# Redesigning a nanobody against a helix-turn-helix domain, one design at a time

The target is an HTH cro/C1-type domain-containing protein, from a family whose members commonly bind DNA. The binder is a nanobody, a single antibody domain that usually grips its target through three loops, CDR1, CDR2 and CDR3. Numbering runs sequentially along each chain shown.

Target sequence: MKVINHIKEIREAKGIPQYAMADAVGVSRQTMTAIEKGKYNPSLELSLKIAEYFELPFEEIFYLEGKKK

Starting binder sequence: QVQLVETGGGLVQAGGSLRLSCVASGGTSNIIIMGWFRQAPGKERDFVAGIQIRSGRTYYQDSVKGRFTISRDNAKNTVYLQMNSLKPEDTAVYYCKALVRNAYNRSELYDVWGRGTLVTVSS

Predicted complex (target, then binder):
């Protein structure tokens, strides 16, 4: 299983520039880009800050993808 | 598939008000966020306001805060944009947008756009 995030889609739907979000949640622009592309997962603390920032339930932003077998 | 139809555009004098409506149809239970964007002549499409369908939480571009109000009627699958204290710089084509979760692949989100409705604010 892997973690899927919808950070980019949600950020764009809210009209938030990437740099503004990076500043707000306390990461570099490079870190924000890598997270949006799924290069690595944010820490639990950062993930909670992102959910608070978006004012969305955690499960609307972060999603465990698993294939049924 | 989700389809969006905007109504309510028109000509209004500065200081006036308009209410835009966006009716969603087709697979509407998968819509996460609906909102409004606008495009003035020669400009890029800019965010105006958005609403989270599940929670009702709203978000606004700074330039419209206090003047515009987004709201929803989930029973009618409709989102409204109440625009008060209109200024000539609000003149644009206003587009409804929906962020939709794919019903067959829950890890996929996609955008749906309406055709737009013209708002002209005369000085």
């Amino acid at each position: 299983m892997k973690v899927i995030n919808h950070i980019k889609e949600i950020r764009e739907a809210k009209g938030i520039p990437q740099y503004a979000m990076a500043d707000a949640v306390g990461v570099s622009r490079q870190t924000m880009t890598a997270i949006e592309k799924g290069k690595y997962n944010p820490s639990l603390e950062l993930s909670l800050k992102i959910a608070e920032y978006f004012e969305l339930p955690f499960e609307e932003i972060f999603y465990l993808e698993g294939k049924k077998k | 598939q989700v389809q969006l139809v905007e109504t309510g555009g028109g000509l209004v004098q500065a200081g006036g008000s308009l209410r835009l409506s966006c009716v969603a149809s087709g697979g509407t239970s998968n819509i996460i966020i609906m909102g409004w964007f606008r495009q003035a002549p020669g400009k890029e499409r800019d965010f105006v306001a958005g609403i989270q369908i599940r929670s009702g939480r709203t978000y606004y571009q700074d330039s419209v805060k206090g003047r515009f109000t987004i709201s929803r009627d989930n029973a009618k699958n409709t989102v409204y944009l109440q625009m008060n204290s209109l200024k000539p710089e609000d003149t644009a084509v206003y587009y409804c947008k929906a962020l939709v979760r794919n019903a067959y692949n829950r890890s996929e989100l996609y955008d749906v756009w309406g055709r737009g409705t013209l708002v002209t604010v005369s000085s």

In the starting model, all three loops met the target. I33 in CDR1 rested against target residues A13 and K14, and F47 in the framework covered K14 and G15. In CDR2, Q52 hydrogen-bonded to K14 and to the backbone of E55 while touching L56. Nearby, R57 lay along E55, and Y59 both touched and hydrogen-bonded to K14. In CDR3, L99 nestled among E9, I10 and A13, R106 and S107 leaned on Y63, and L109 sat on H6.

Every structure here is a computed model, and every verdict on binding is a prediction from a modeled interface score, not a measurement. Each design below was built on the incumbent, the best design so far.

## 1. I32D + Q52A + L109Y

Regarding the target, the I32D + Q52A + L109Y variant was predicted to be a worse binder than the incumbent, which stayed in place. Q52 had supplied hydrogen bonds to K14 and the E55 backbone, I32 only grazed E60, and L109 sat on H6. The model found no reliable placement for the new side chains. Alanine cannot make glutamine's side-chain hydrogen bonds, which may have contributed, but the three mutations were not separated.

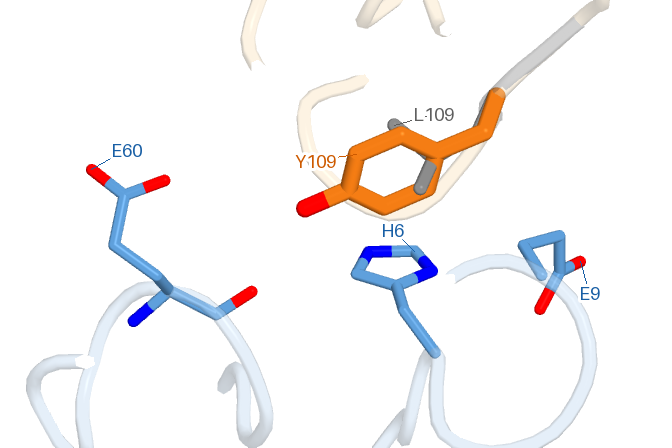
L109Y near target residues H6, E9 and E60 (blue), with the old side chain in gray and the new one in orange, laid onto the earlier design's pose. The close-ups each come from a single predicted structure, whose polar contacts are dashed; some don't hold up in repeat predictions, and the text doesn't count them.

## 2. R57K + L99F

In terms of binding, R57K + L99F was predicted to be a step backward from the incumbent, so neither mutation was kept. R57 had lain along E55, and L99 had filled a spot between E9, I10 and A13. Neither replacement could be placed with confidence. R57K preserves the positive charge, while L99F puts a bulkier ring where leucine had fitted; that size change is a possible cause, not a proven one.

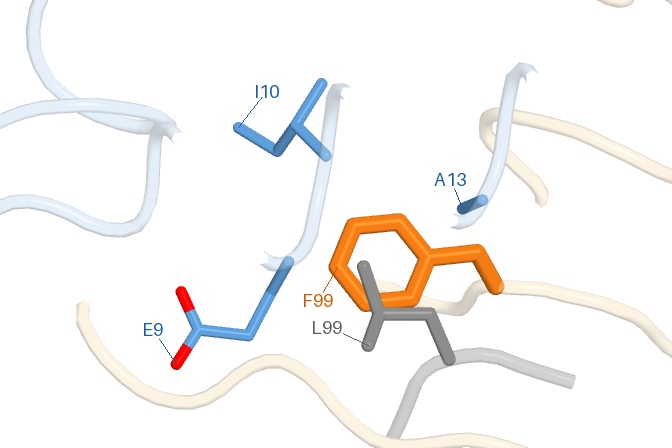
L99F beside target residues E9, I10 and A13.

## 3. Q52V + L99E

After Q52V + L99E, the binder was expected to show a loss in affinity relative to the incumbent, which again stood. Valine at 52 gives up the side-chain hydrogen bonds to K14 and the E55 backbone. Glutamate at 99 puts a charge where leucine had made greasy contact with I10 and A13. Either change could plausibly hurt, but the model offered no dependable pose to show which did.

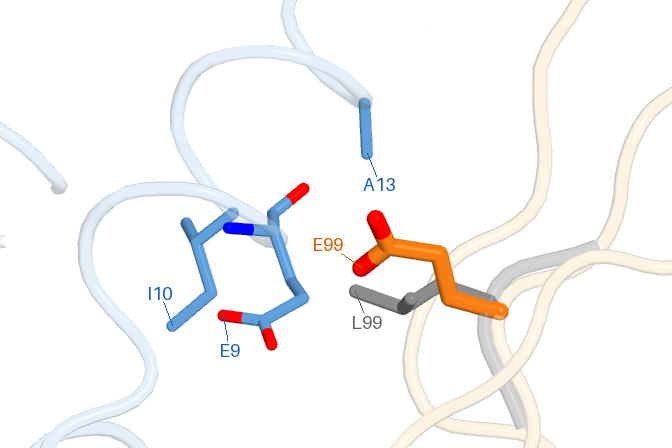
L99E beside target residues E9, I10 and A13, laid onto the earlier design's pose.

## 4. I33G + R57K + R106K

By the model's reckoning, the I33G + R57K + R106K variant was a weaker binder than the incumbent, and it was set aside. I33 had covered A13 and K14, R57 had touched E55, and R106 had leaned on Y63. The new contacts were too uncertain to read. Glycine has no side chain with which to replace isoleucine's contact, so I33G is a reasonable suspect among the three.

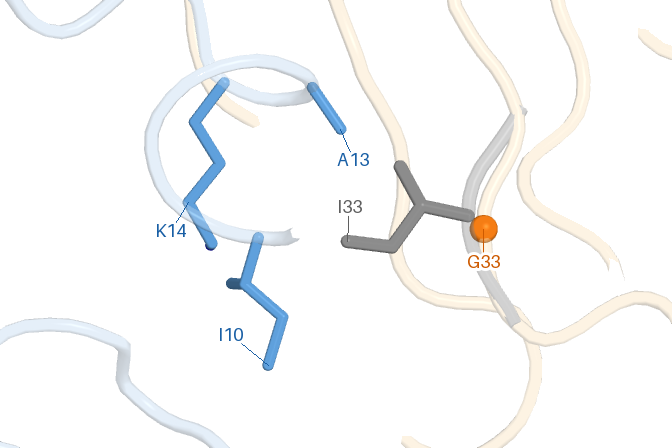
I33G near target residues I10, A13 and K14, laid onto the earlier design's pose.

## 5. R57K + R106G + L109Y

Model output for R57K + R106G + L109Y: improved predicted binding to the target. All three mutations were carried forward in a new incumbent.

K57 kept the contact with E55. G106 gave up most of the arginine's contact with Y63, but Y109 did much more than the old leucine: it touched H6 and Y63, and hydrogen-bonded to Y63 and to the backbone of E60. Tyrosine offers both a ring and a polar hydroxyl, which may explain the gain, though the mutations arrived together.

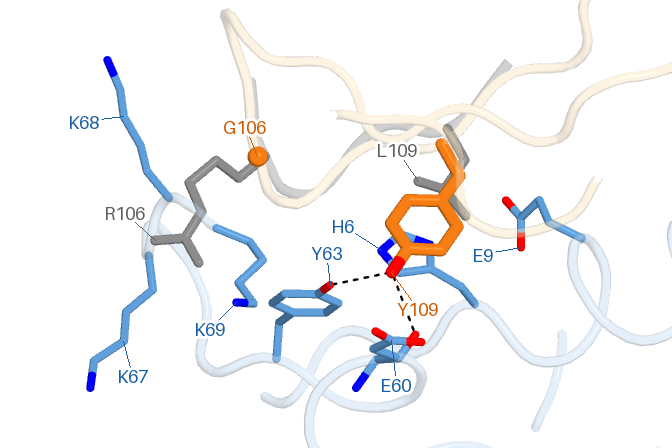
L109Y and R106G near target residues H6, E9, E60, Y63, K67, K68 and K69.

## 6. E108Q + Y109K

Regarding the target, the E108Q + Y109K variant was predicted to be a far worse binder than the incumbent, which was retained. E108 had made only a marginal contact with H6, whereas Y109 held its contacts with H6 and Y63 and its bonds to Y63 and the E60 backbone. The model could not settle the replacements. Lysine lacks tyrosine's aromatic ring, a likely part of the loss.

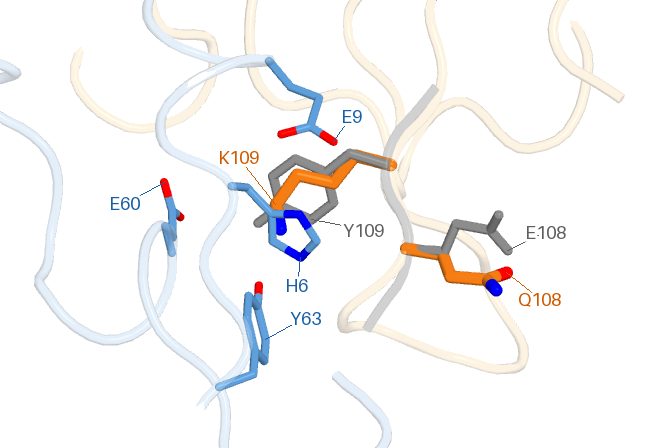
Y109K and E108Q near target residues H6, E9, E60 and Y63, laid onto the earlier design's pose.

## 7. G106P + Y109F

In terms of binding, G106P + Y109F was predicted to be a step backward from the incumbent, and neither mutation was adopted. P106 gained contact with Y63, and F109 touched H6, E9, I10 and Y63, a wider set than Y109 had reached. What vanished were the hydrogen bonds to Y63 and the E60 backbone. Phenylalanine is tyrosine without the hydroxyl, so the lost bonds may have outweighed the added contact, although G106P could also have contributed.

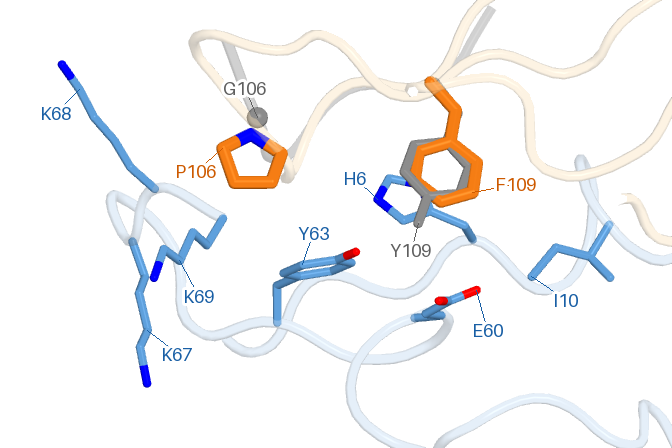
Y109F and G106P near target residues H6, I10, E60, Y63, K67, K68 and K69.

## 8. K97Y + Y109H

After K97Y + Y109H, the binder was expected to show a large loss in affinity relative to the incumbent, which remained unchanged. K97, in CDR3, had only skimmed E12 and A13, while Y109 was a central contact. Neither new residue had a trustworthy position. Histidine has a smaller ring and no hydroxyl, so it may not replace what tyrosine did, but K97Y was not tested alone.

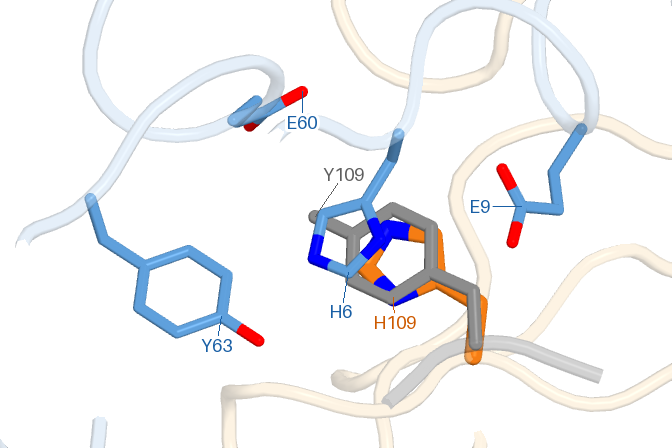
Y109H near target residues H6, E9, E60 and Y63.

## 9. I33K + Y59N + R101G

By the model's reckoning, the I33K + Y59N + R101G variant was a much weaker binder than the incumbent, and none of its mutations was kept. I33 had covered A13 and K14, Y59 had touched K14, and R101 had made slight contact with E60 and Y63. No clear pose emerged. I33K brings a positive charge towards K14, also positive, which may have been costly, but the three effects could not be told apart here.

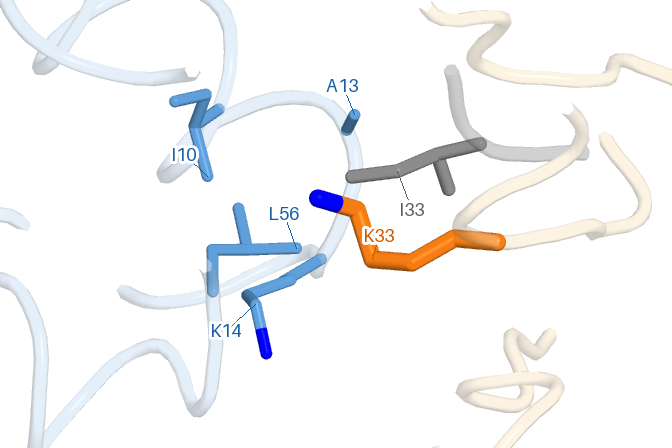
I33K near target residues I10, A13, K14 and L56.

## 10. Y59N

Model output for Y59N: improved predicted binding to the target. N59 joined the incumbent.

This was a single mutation, so the predicted gain belongs to it. Y59 had only touched K14 in the incumbent; N59 kept that contact and added a hydrogen bond. A compact, polar side chain may suit the charged lysine. The result also makes Y59N an unlikely cause of the previous design's failure, shifting suspicion to I33K, R101G or both.

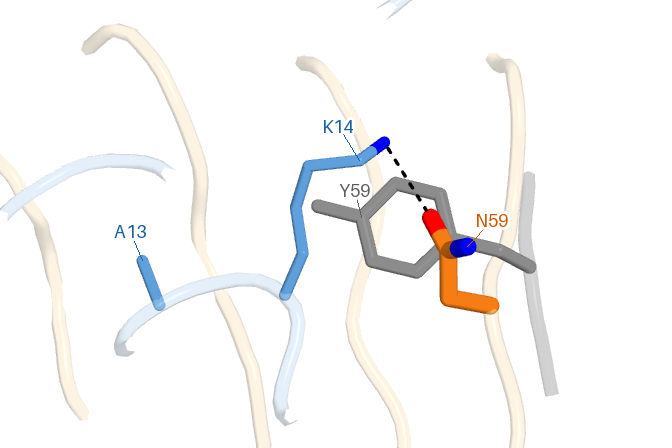
Y59N near target residues A13 and K14.

## 11. S107A

Regarding the target, the S107A variant was predicted to be about as good a binder as the incumbent, which stayed as it was. S107, in CDR3, had touched I4 and Y63, and its backbone had hydrogen-bonded to H6. A107 lost the contact with Y63 but kept the other two. Because that hydrogen bond comes from the backbone, it need not depend on the serine side chain.

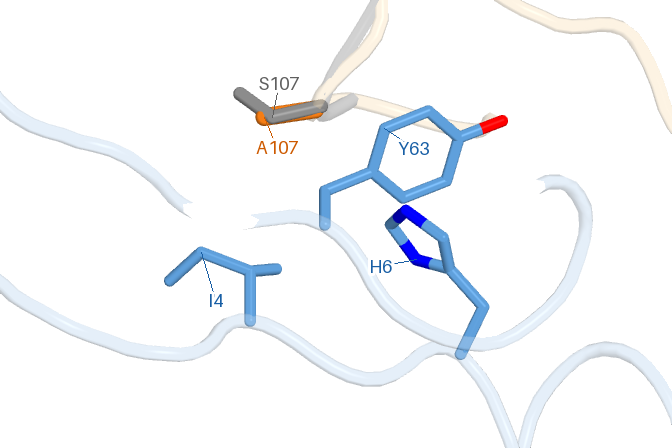
S107A near target residues I4, H6 and Y63.

## 12. N30R + N105D + Y109L

In terms of binding, N30R + N105D + Y109L was predicted to be a step backward from the incumbent, which held its place. Position 30 had no steady contact before or after, and D105 gained only a faint touch on K68. L109 kept H6 but lost Y63 and both of tyrosine's hydrogen bonds. Leucine has neither ring nor hydroxyl, making Y109L the likeliest cause, though not an isolated one.

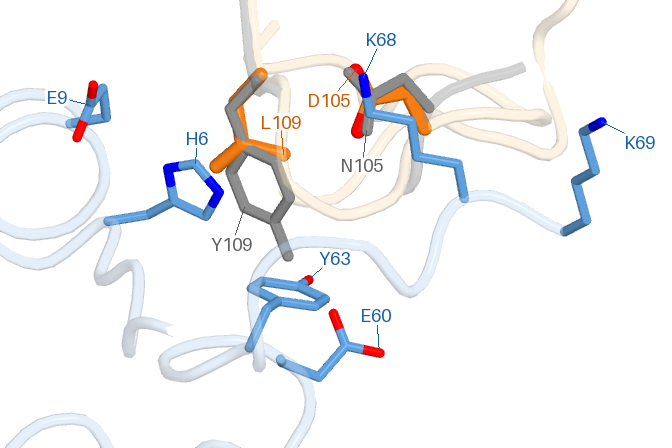
Y109L and N105D near target residues H6, E9, E60, Y63, K68 and K69.

## 13. N59Y + G106R + Y109F

After N59Y + G106R + Y109F, the binder was expected to show a large loss in affinity relative to the incumbent, so all three mutations were dropped. Y59 still touched and hydrogen-bonded to K14, and R106 gained contact with Y63. F109 touched H6, E9 and Y63 but lost the bonds to Y63 and the E60 backbone. The missing hydroxyl may again matter, yet the contacts alone do not account for so large a drop.

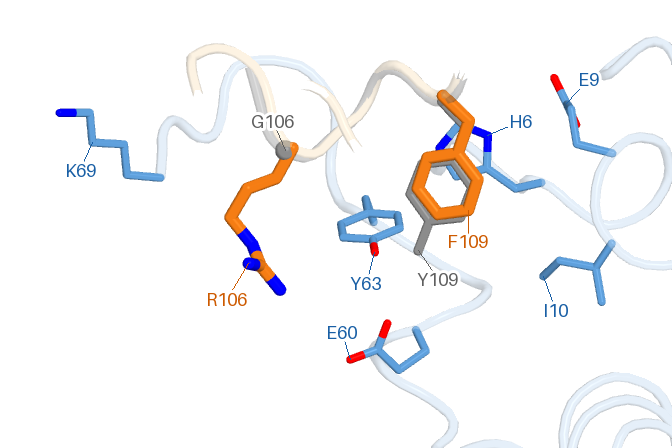
Y109F and G106R near target residues H6, E9, I10, E60, Y63 and K69.

## 14. M34T + N59D

By the model's reckoning, the M34T + N59D variant was a stronger binder than the incumbent, and both mutations were carried forward. Position 34, in CDR1, made no steady contact with the target before or after. D59 replaced asparagine's hydrogen bond with a salt bridge to K14. Pairing opposite charges is a natural explanation for the gain, even though K57 now sat near K14 with the same charge. M34T may still have played a part.

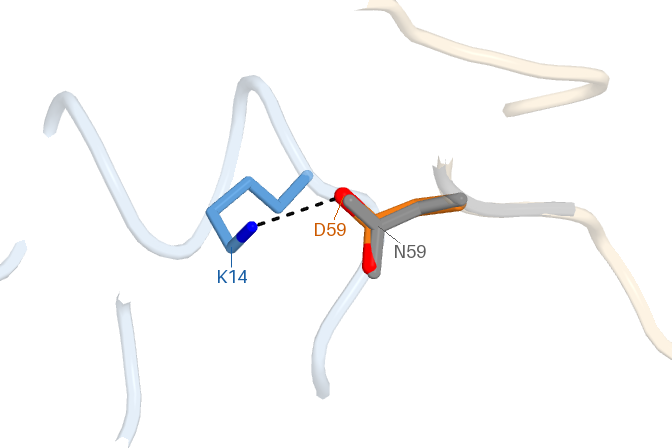
N59D beside target residue K14.

## 15. R54L + R101S + Y109W

Model output for R54L + R101S + Y109W: severely impaired predicted binding to the target. The incumbent was kept.

R54, in CDR2, had formed a salt bridge with E60; L54 merely grazed it. S101 lost a slight contact with E60. W109 hydrogen-bonded to H6 and touched H6, I10, E60 and Y63, but lost tyrosine's bond to the E60 backbone. S107 also lost its backbone bond to H6 and its contact with Y63. Losing the charge pair at 54 probably hurt, but the shares cannot be divided.

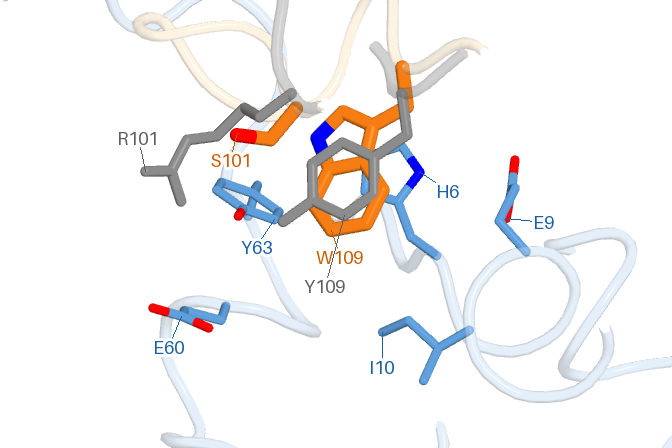
Y109W and R101S near target residues H6, E9, I10, E60 and Y63.

## 16. K57H + L99K

Regarding the target, the K57H + L99K variant was predicted to be a far worse binder than the incumbent, which survived intact. K57 had lain along E55 with K14 close by, and L99 had kept its place among E9, I10 and A13. The replacements had no dependable pose. As with glutamate earlier, lysine puts a charge where a greasy side chain had been, a plausible source of trouble.

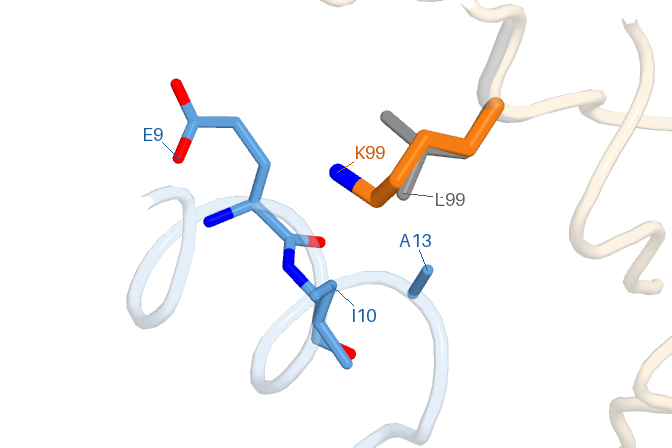
L99K beside target residues E9, I10 and A13, laid onto the earlier design's pose.

## 17. I33L + L99P

In terms of binding, I33L + L99P was predicted to be a large step backward from the incumbent, and neither mutation was retained. I33 had covered A13 and K14, and L99 had touched E9, I10 and A13. The model gave no firm view of the new contacts. I33L is a mild swap between greasy residues, whereas proline is smaller and more rigid than leucine, so L99P is the stronger suspect.

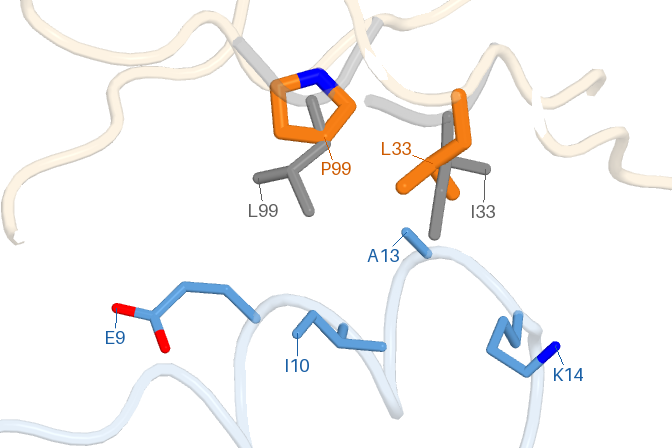
I33L and L99P near target residues E9, I10, A13 and K14, laid onto the earlier design's pose.

## 18. S107A

After S107A, now tried in a changed incumbent, the binder was expected to show approximate parity in affinity, and the incumbent was left alone. A107 kept the contact with Y63, but the backbone hydrogen bond to H6 no longer appeared. The contact changes differed from those seen when this mutation was first tried, yet the prediction was again level. The serine hydroxyl seems to matter little here.

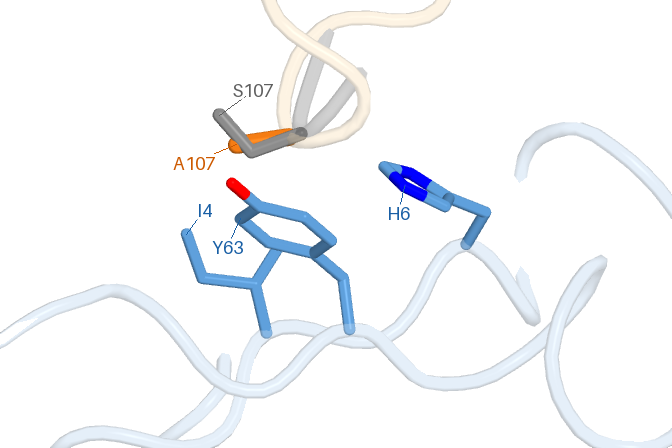
S107A near target residues I4, H6 and Y63.

## 19. A103E + S107A + E108I

By the model's reckoning, the A103E + S107A + E108I variant was a stronger binder than the incumbent, and all three mutations were carried forward. E103 had no steady contact, I108 only skimmed H6 as E108 had, and A107 touched I4 and Y63. Elsewhere, I32 gained contact with E60, and the G106 backbone hydrogen-bonded to H6. S107A had been neutral alone, so the gain probably needed A103E, E108I or the combination; the contacts do not say which.

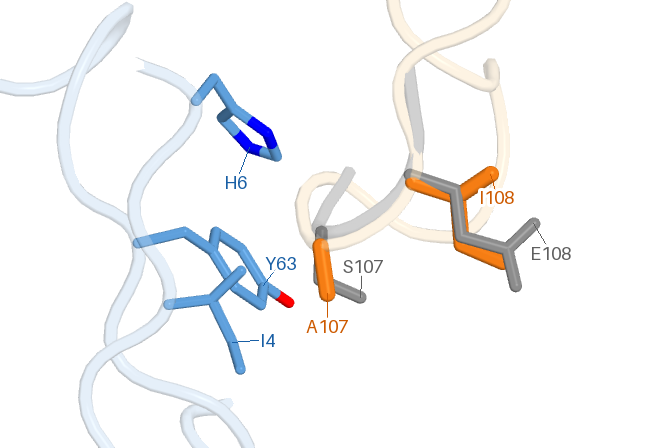
S107A and E108I near target residues I4, H6 and Y63.

## The best design

The last design was the best overall, and its predicted binding was far better than the starting binder's. It carries M34T, R57K, Y59D, A103E, R106G, S107A, E108I and L109Y, and the model was confident in its interface.

Final binder sequence: QVQLVETGGGLVQAGGSLRLSCVASGGTSNIIITGWFRQAPGKERDFVAGIQIRSGKTDYQDSVKGRFTISRDNAKNTVYLQMNSLKPEDTAVYYCKALVRNEYNGAIYYDVWGRGTLVTVSS

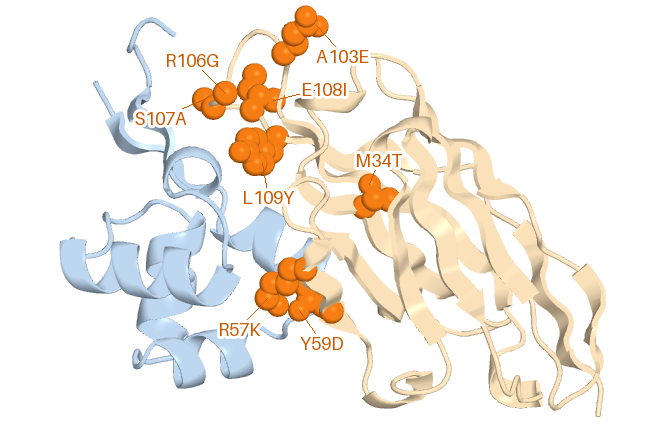
The whole final complex, with the target in pale blue, the binder in pale orange and the side chains that differ from the start as orange spheres.

## What this target wants from a binder

The predictions favor a greasy, leucine-sized side chain at position 99, against the target's E9, I10 and A13. Phenylalanine, glutamate, lysine and proline all appeared in losing designs, though always with another mutation. Isoleucine at 33, over A13 and K14, also looks worth keeping: glycine, lysine and leucine there all accompanied losses, with leucine the least clearly at fault.

At 109, the predictions favor tyrosine, which combines a ring for H6 with a hydrogen bond to the E60 backbone. Lysine, phenylalanine, histidine, leucine and tryptophan all came with losses, even where phenylalanine and tryptophan touched more of the target. Contact alone is a poor guide here.

K14 rewards a polar or, better still, negatively charged partner at 59. The step from tyrosine to asparagine was isolated; the step to aspartate came with M34T. Keeping Q52, which reaches K14 and the E55 backbone, also looks wise, as alanine and valine appeared only in losing designs. A positive charge at 54 suits E60, and lysine at 57 is compatible with E55.

Position 107 tolerates either serine or alanine. Glycine at 106 belongs to the best design, but its own effect was never isolated. Above all, the predictions advise against placing charge at 99, positive charge at 33 near K14, or anything at 109 that gives up tyrosine's hydroxyl.